# Side-chain changes in a nanobody against a Sel1 repeat protein

The starting design was a 113-residue nanobody modelled against a mostly helical surface of a bacterial Sel1 repeat family protein.

Target sequence: MSDIGMDLASGIAAFEAKEFAKALKLLSPLAEQGDPQSQYRMAIMYQNGLGLVKNELLAFKWMRAAADQGLALAQHGLGFMYLNGECAAKDPAQAARWFRLAAQQGLAGSQQTLGMMYEHGLGVGRDEAEARKWYQLARGGN

Starting nanobody: QVQLVESGGGLVQPGRSLRLSCAASGYTLSYLYIAWYRQAPGKQRELVASISWSGFTKYADSVKGRFTISRDNGKNTVYLQMNSLKPEDTAVYYCNVEGFDYWGQGTQVTVSS

This is the structural model for those sequences.
């Protein structure tokens, strides 16, 4: 087993135990080395001031880096940053694009959110048939 | 179509507690922004508490320390635990997904001697 894999598992465990100082120490070097799971958790910590001072610019930087690598949870998080204008300027069209990427990977929350966006015409043209498609996928867990 | 159903309201004496539930059927509340709002007679609807898609919570100043929002993924339900209730907490309480208009009938909370 590599020391990097053990450090990642320990960093994730610390994050989940809300030991954010320990999580920061373990995950920050891995995020700098490009690990998307670490980047995602760094983004969450900066967005919410967990174990460090809240910083919306760094939160966006790390979330975007993880999302660019295809991590569905980071694509989902970036989608909400654009949808709500948190850590990024509000941009529902950008939000829909990122939610679609996560939804296509089967993340039920992204499928549900994208369905709601089609139902309301938020960031996309209103399309009830498309909304029903995404709602069905979210319900089936595909 | 998304439907959220509020329950758990009632008439209680000041200082007592209630737990409100926000449930959805046929879809997940996981990884969504869910919020509780309230509307007293003659007032605008106001945000009470929210839980972000990642599980982090925010509260209106008037309820901090007394109310707790939580999400139970196993039951697909979001809760509002309301402790130390005051007459000024009297309102109809609604849950909704932030940014969307899925307003239901709500659940009445009345705090009265």

In the binder's CDR1 loop, Tyr31 lay against target Leu73, His76, Leu107 and Gly109. From CDR2, Trp53 covered target Tyr40, Ile44, His76, Gly77 and Phe80, with binder Phe56 alongside. In CDR3, Val97, Phe100 and Tyr102 gathered around target Met116.

All structures and outcomes here were computed, and none was confirmed by experiment. Each step changed binder residues in the working design, meaning the best design up to that point.

## Step 1: Phe56Leu + Val97Ala + Tyr102Arg

Phe56 rested on target Ile44, Asn48 and Leu50, Val97 on target Met116, and Tyr102 on target Met116 and His120. Replacing all three was predicted to destabilize the complex greatly, and the changes were dropped. No reliable pose emerged, so contacts could not explain the loss.

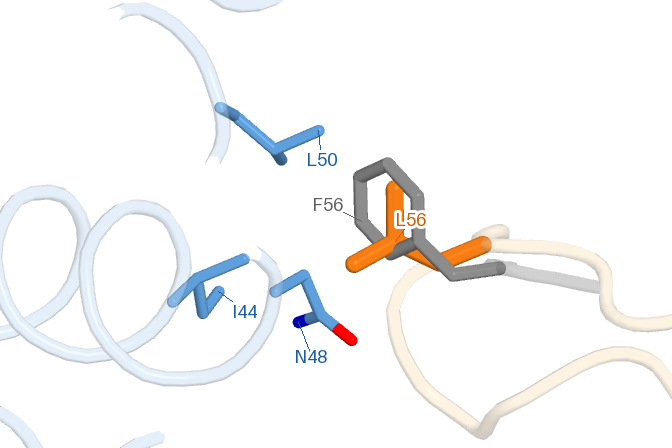
Phe56Leu is shown with the old side chain in gray, the new one in orange, and target Ile44, Asn48 and Leu50 in blue. Only one of the repeated predictions is pictured each time, with dashes for its possible hydrogen bonds; the text follows the consensus of the predictions, so the two can differ.

## Step 2: Leu32Gln + Phe56Leu

Leu32 in CDR1 grazed target Phe80, Gly109, Gln112 and Thr113, while Phe56 covered target Ile44, Asn48 and Leu50. The variant was expected to be a weaker binder and was set aside. Gln32 hydrogen-bonded to target Thr113 and the Gly109 backbone, but Leu56 lost target Ile44. The new bonds may not have repaid the cost of removing an amide from water.

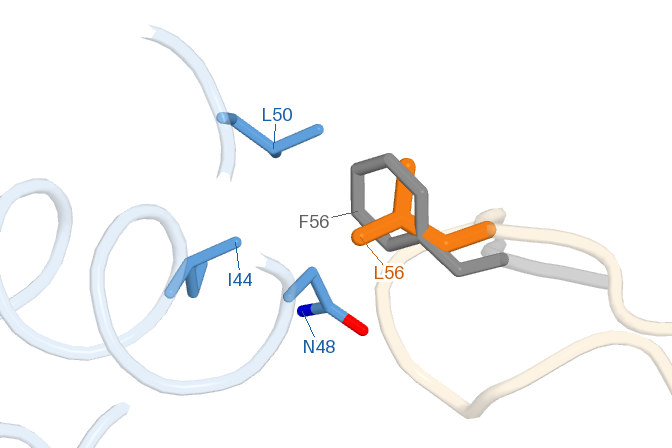
Phe56Leu is shown beside target Ile44, Asn48 and Leu50.

## Step 3: Tyr27Trp + Tyr33Phe

In CDR1, Tyr27 touched target Gln112, and Tyr33 met target Phe80 and hydrogen-bonded to Glu86. Predicted stability hardly moved, so the working design stayed. Trp27 additionally reached target Met116, while Phe33 kept its packing without the hydrogen bond. Either that bond mattered little or the changes offset each other.

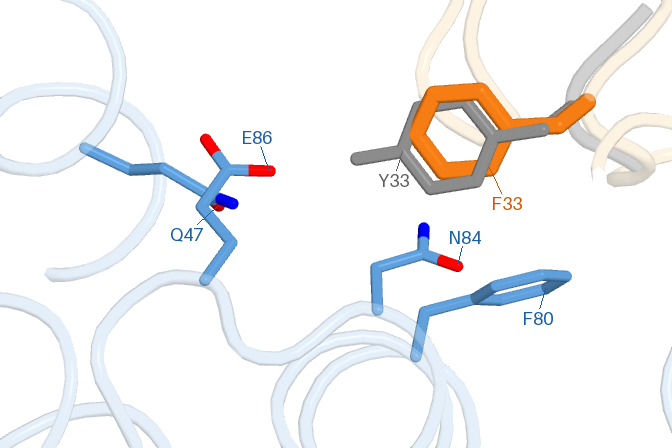
Tyr33Phe is shown with target Gln47, Phe80, Asn84 and Glu86.

## Step 4: Gly26Thr + Lys58Pro + Glu98Tyr

These residues, one from each CDR, only brushed target Arg139, Glu86 and Asn84, respectively. The changes were predicted to destabilize the complex and were discarded. The Thr26 backbone bonded to target Arg139, and Tyr98 and Gly99 engaged target Asn84. However, Pro58 made no lasting contact, and Tyr102 lost its packing on target Met116 and its bond to His120, which may have outweighed the gains.

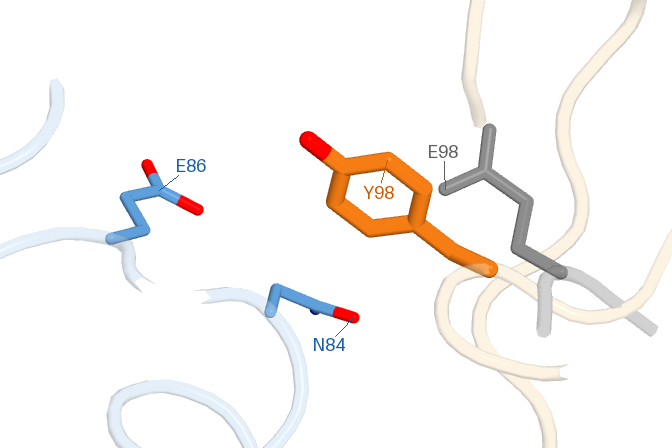
Glu98Tyr is shown near target Asn84 and Glu86.

## Step 5: Gly26Pro + Phe56Asp

Gly26 skimmed target Arg139, and Phe56 lay on target Ile44, Asn48 and Leu50. A much weaker binder was expected, and neither change was kept. The pose was too uncertain to read. Proline may have strained CDR1, or a carboxylate may have suited the largely nonpolar patch poorly.

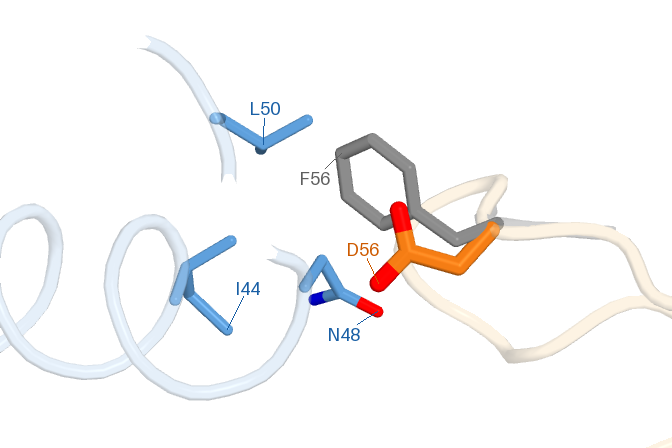
Phe56Asp, laid onto the earlier design's pose, is shown with target Ile44, Asn48 and Leu50.

## Step 6: Tyr33His + Gly99Tyr

Tyr33 contacted target Phe80 and Glu86, whereas Gly99 in CDR3 scarcely reached target Leu122. This pair was predicted to stabilize the complex and entered the working design. His33 stayed on target Phe80 without bonding to Glu86, while Tyr99 packed against target Phe80 and Asn84 and hydrogen-bonded to the latter. The binder's Phe100 backbone also gained a bond to target His120. Adding a ring where glycine offered no side chain plausibly helped, though neither change was tested alone.

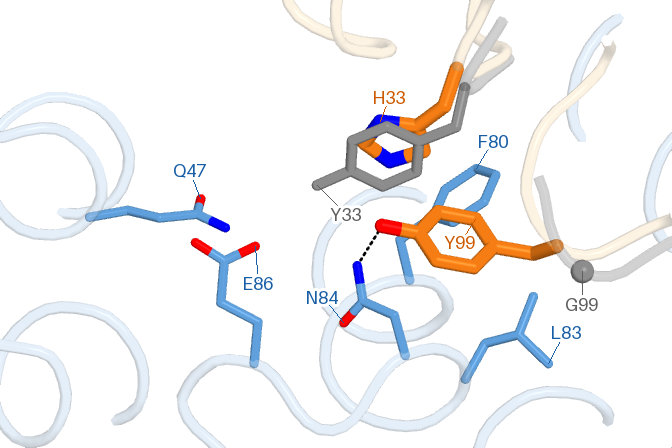
Tyr33His + Gly99Tyr is shown with target Gln47, Phe80, Leu83, Asn84 and Glu86.

## Step 7: Gly26Ser + Tyr102Asp

Gly26 lay near target Arg139. Tyr102 now packed against target Met116, Glu119 and His120 and hydrogen-bonded to Glu119, His120 and Tyr135. The variant was expected to be a weaker binder and was dropped. The Ser26 backbone bonded to target Arg139, but Asp102 retained only the bond to target His120 and sat close to Glu119. Lost ring packing and repulsion between negative charges were likely causes.

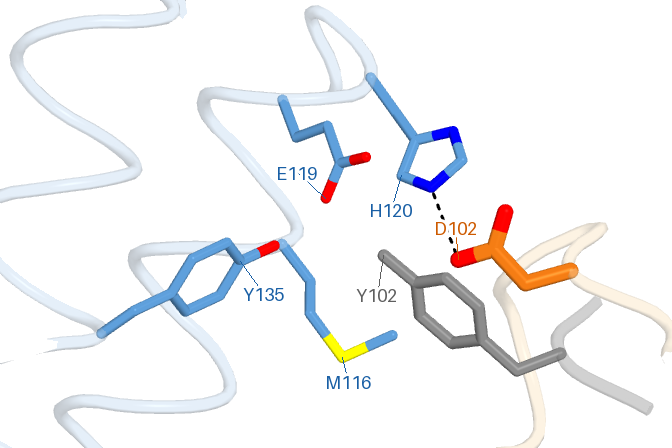
Tyr102Asp is shown with target Met116, Glu119, His120 and Tyr135.

## Step 8: Ser54Tyr + Phe56Ile

Ser54 in CDR2 grazed target Ile44, and Phe56 now covered only target Asn48 and Leu50. Predicted binding was about the same, leaving the working design in place. Ile56 held only target Leu50, while Tyr54 packed on target Ile44 and bonded to Asn48. The new ring may have compensated for its smaller neighbour.

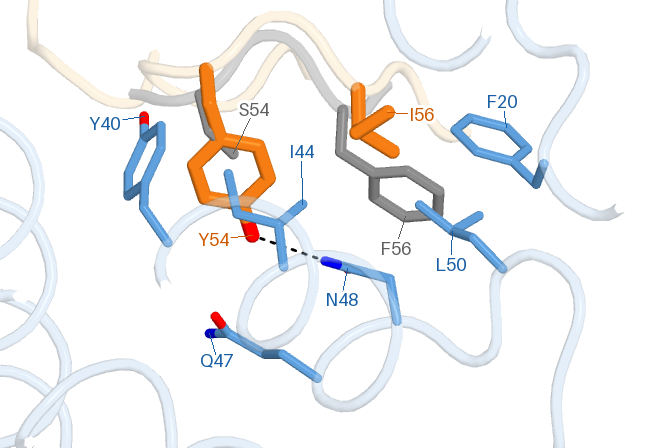
Ser54Tyr + Phe56Ile is shown with target Tyr40, Ile44, Asn48 and Leu50.

## Step 9: Leu32Ala + Phe56Tyr

Leu32 lightly touched target Phe80, Gln112, Thr113 and Met116, and Phe56 sat on target Asn48 and Leu50. Together the changes were predicted to destabilize the complex, so neither was retained. Tyr56 reached target Ile44, but binder Trp53 lost that contact, and Ala32 touched nothing consistently. Leucine may have filled useful space or supported its loop.

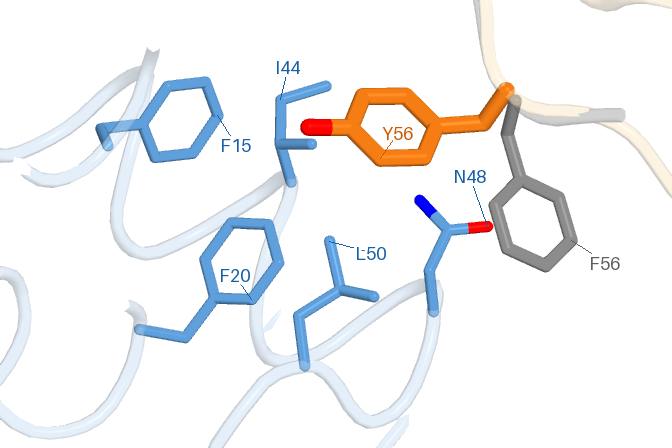
Phe56Tyr is shown among target Phe15, Phe20, Ile44, Asn48 and Leu50.

## Step 10: Ser30Pro + Phe56Met + Phe100Trp

Ser30 in CDR1 brushed target Gly109, Phe56 met target Asn48 and Leu50, and Phe100 nestled among target Leu83, Thr113, Met116, Met117 and Leu122. The prediction was for a far weaker binder, which was discarded. Pro30 and Met56 preserved the earlier contacts, but Trp100 kept only target Met116 and lost the backbone bond to His120. Tryptophan was probably too bulky for this pocket.

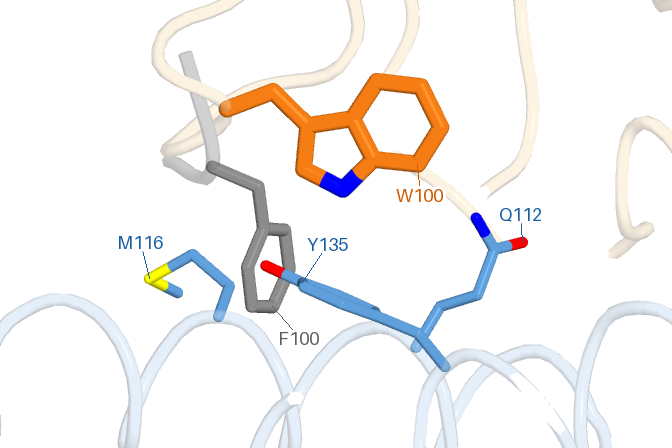
Phe100Trp is shown with target Gln112, Met116 and Tyr135, with the old binder laid onto the new pose.

## Step 11: His33Asn + Phe56Tyr

His33 leaned on target Phe80, and Phe56 on target Asn48 and Leu50. The complex was predicted to be about as stable as before, and the working design stood. Asn33 still met target Phe80, suggesting that this position did not require a ring. Tyr56 kept only target Asn48, while binder Tyr99 exchanged target Asn84 for Leu83 and Leu122.

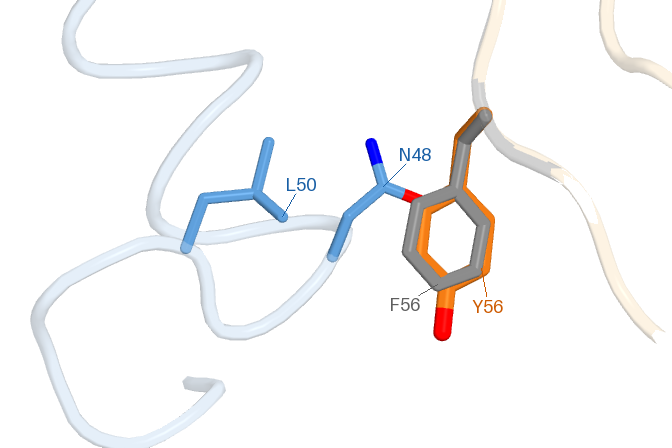
Phe56Tyr is shown beside target Asn48 and Leu50.

## Step 12: Gly26Thr + Tyr31Leu + Phe100Leu

Gly26 bordered target Arg139, Tyr31 lay on target Leu73, His76, Leu107 and Gly109, and Phe100 filled the pocket by target Leu83 and Met116. Expected to be a stronger binder, this variant became the working design. Thr26 remained peripheral, and Leu31 kept the tyrosine's contacts. Leu100 held target Leu83, Met116 and the backbone bond to His120, but gave up Thr113, Met117 and Leu122. Binder Leu32 gained target Met116, and binder Tyr99 gained target Leu83 while losing its bond to Asn84. Smaller side chains may have let the loops settle, but no single change could be credited.

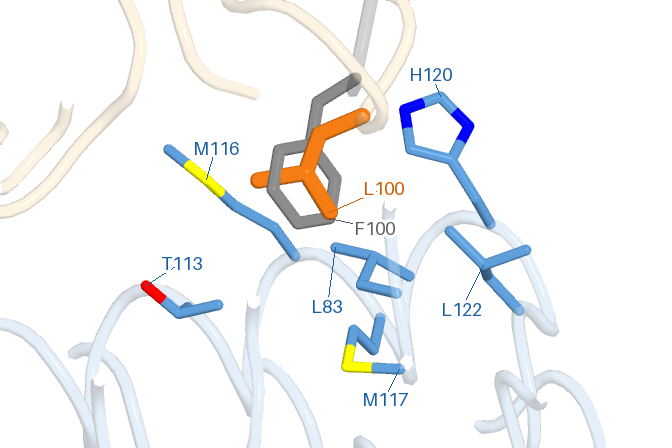
Phe100Leu is shown with target Leu83, Thr113, Met116, Met117, His120 and Leu122.

## Step 13: Thr28Val + Asp101Val

Thr28 in CDR1 made a backbone hydrogen bond to target Gln112, and Asp101 in CDR3 hardly touched target His120. The two valines were predicted to destabilize the complex severely and were dropped. Val28 kept the bond, Val101 found no steady partner, and binder Val2, Tyr27 and Leu100 lost target Met116, Tyr135 and Leu83, respectively. These scattered losses suggested that the polar residues had helped shape the loops.

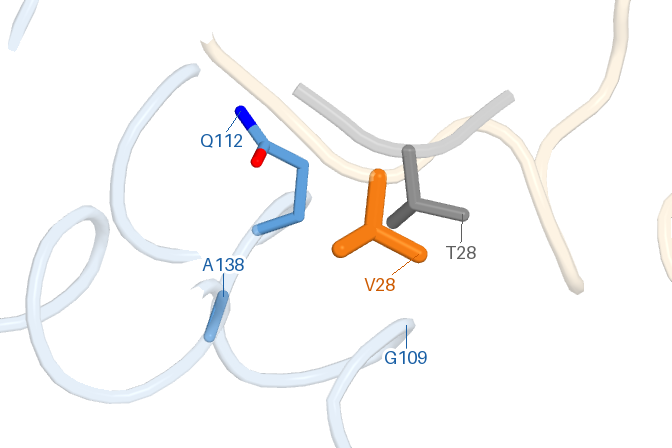
Thr28Val is shown near target Gly109, Gln112 and Ala138.

## Step 14: Leu31Phe + Phe56Asn + Leu100Phe

Leu31 occupied the patch around target Leu73, Phe56 again spanned target Ile44, Asn48 and Leu50, and Leu100 met target Leu83 and Met116. A weaker binder was expected, so the changes were not kept. Phe31 matched leucine's contacts, and Phe100 refilled its pocket without the backbone bond to target His120. Asn56 engaged only target Asn48, and binder Trp53 also lost target Ile44. Reduced nonpolar coverage by CDR2 was a plausible cause.

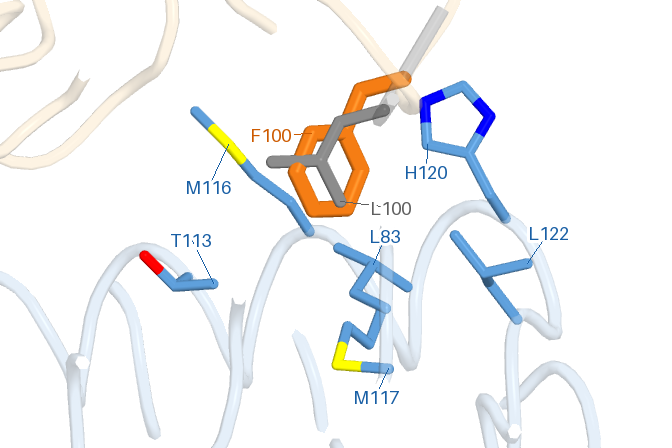
Leu100Phe is shown with target Leu83, Thr113, Met116, Met117, His120 and Leu122.

## Step 15: Thr28Ile + Phe56Ser + Tyr99Ser

Thr28 bonded to target Gln112, Phe56 covered target Ile44, Asn48 and Leu50, and Tyr99 rested on target Leu83 and Asn84. This combination was predicted to destabilize the complex greatly and was set aside. Ser56 and Ser99 hydrogen-bonded to target Asn48 and Asn84, respectively, but binder Ile28 and Leu100 lacked the earlier backbone bonds. Small polar groups probably could not replace the surface of two rings.

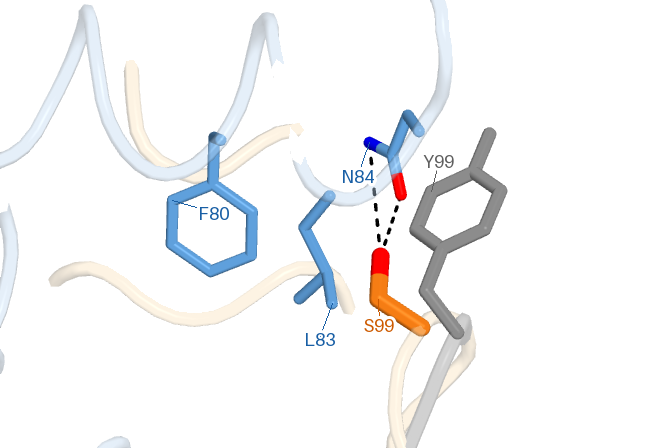
Tyr99Ser is shown beside target Phe80, Leu83 and Asn84.

## Step 16: Tyr27Leu + Phe56Ile + Tyr102Asn

Tyr27 touched target Gln112 and Tyr135, Phe56 covered target Ile44, Asn48 and Leu50, and Tyr102 engaged target Met116, Glu119, His120 and Tyr135. The variant was expected to be a much weaker binder and was discarded. Leu27 traded target Tyr135 for Met116, Ile56 kept only target Asn48, and Asn102 had no persistent contact. Losing the network around binder Tyr102 likely contributed.

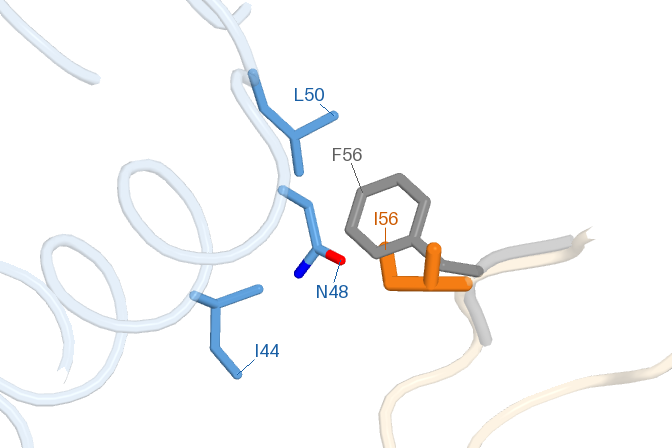
Phe56Ile is shown with target Ile44, Asn48 and Leu50.

## Step 17: Leu31Ile + Phe56Ser

Leu31 lay against target Leu73, His76, Leu107 and Gly109, and Phe56 against target Ile44, Asn48 and Leu50. The pair was predicted to destabilize the complex sharply and was not adopted. Without a dependable pose, the cause stayed open. Isoleucine's branching near the backbone and the loss of the ring were both candidates.

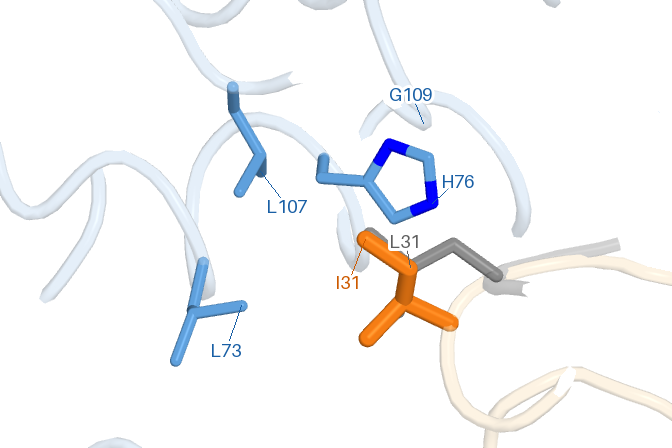
Leu31Ile is shown with target Leu73, His76, Leu107 and Gly109.

## The resulting design

The best design came from step 12 and carried Gly26Thr + Tyr31Leu + Tyr33His + Gly99Tyr + Phe100Leu. Its interface was modelled confidently, and it was expected to be a far stronger binder than the starting nanobody.

Final sequence: QVQLVESGGGLVQPGRSLRLSCAASTYTLSLLHIAWYRQAPGKQRELVASISWSGFTKYADSVKGRFTISRDNGKNTVYLQMNSLKPEDTAVYYCNVEYLDYWGQGTQVTVSS

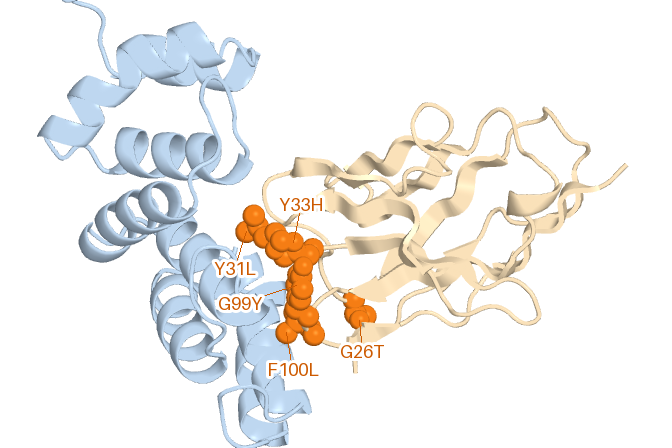
The final complex is shown with the target in pale blue, the binder in pale orange, and side chains that differ from the start as orange spheres.

## What this target wants from a binder

The predictions favored broad nonpolar coverage edged with hydrogen bonds. In CDR1, leucine sufficed at position 31 for the patch around target Leu73 and Leu107, Leu32 met target Met116, and position 33 accepted several side chains against target Phe80. In CDR2, Trp53 packed widely but was never varied. Position 56 appeared to suit an aromatic ring near target Ile44, Asn48 and Leu50, although isoleucine was tolerated alongside binder Tyr54.

In CDR3, the favored arrangement placed Tyr99 against target Leu83 and Asn84, leucine or phenylalanine at position 100 between target Leu83 and Met116, and Tyr102 against target Met116, Glu119 and His120.

The predictions disfavored variants with small polar residues at binder position 56, tryptophan at 100, or replacements for Leu32 or Tyr102, including an acid near target Glu119. Variants that made binder Thr28 or Asp101 nonpolar also fared poorly. Because every step combined changes, these preferences remained inferences about the individual positions.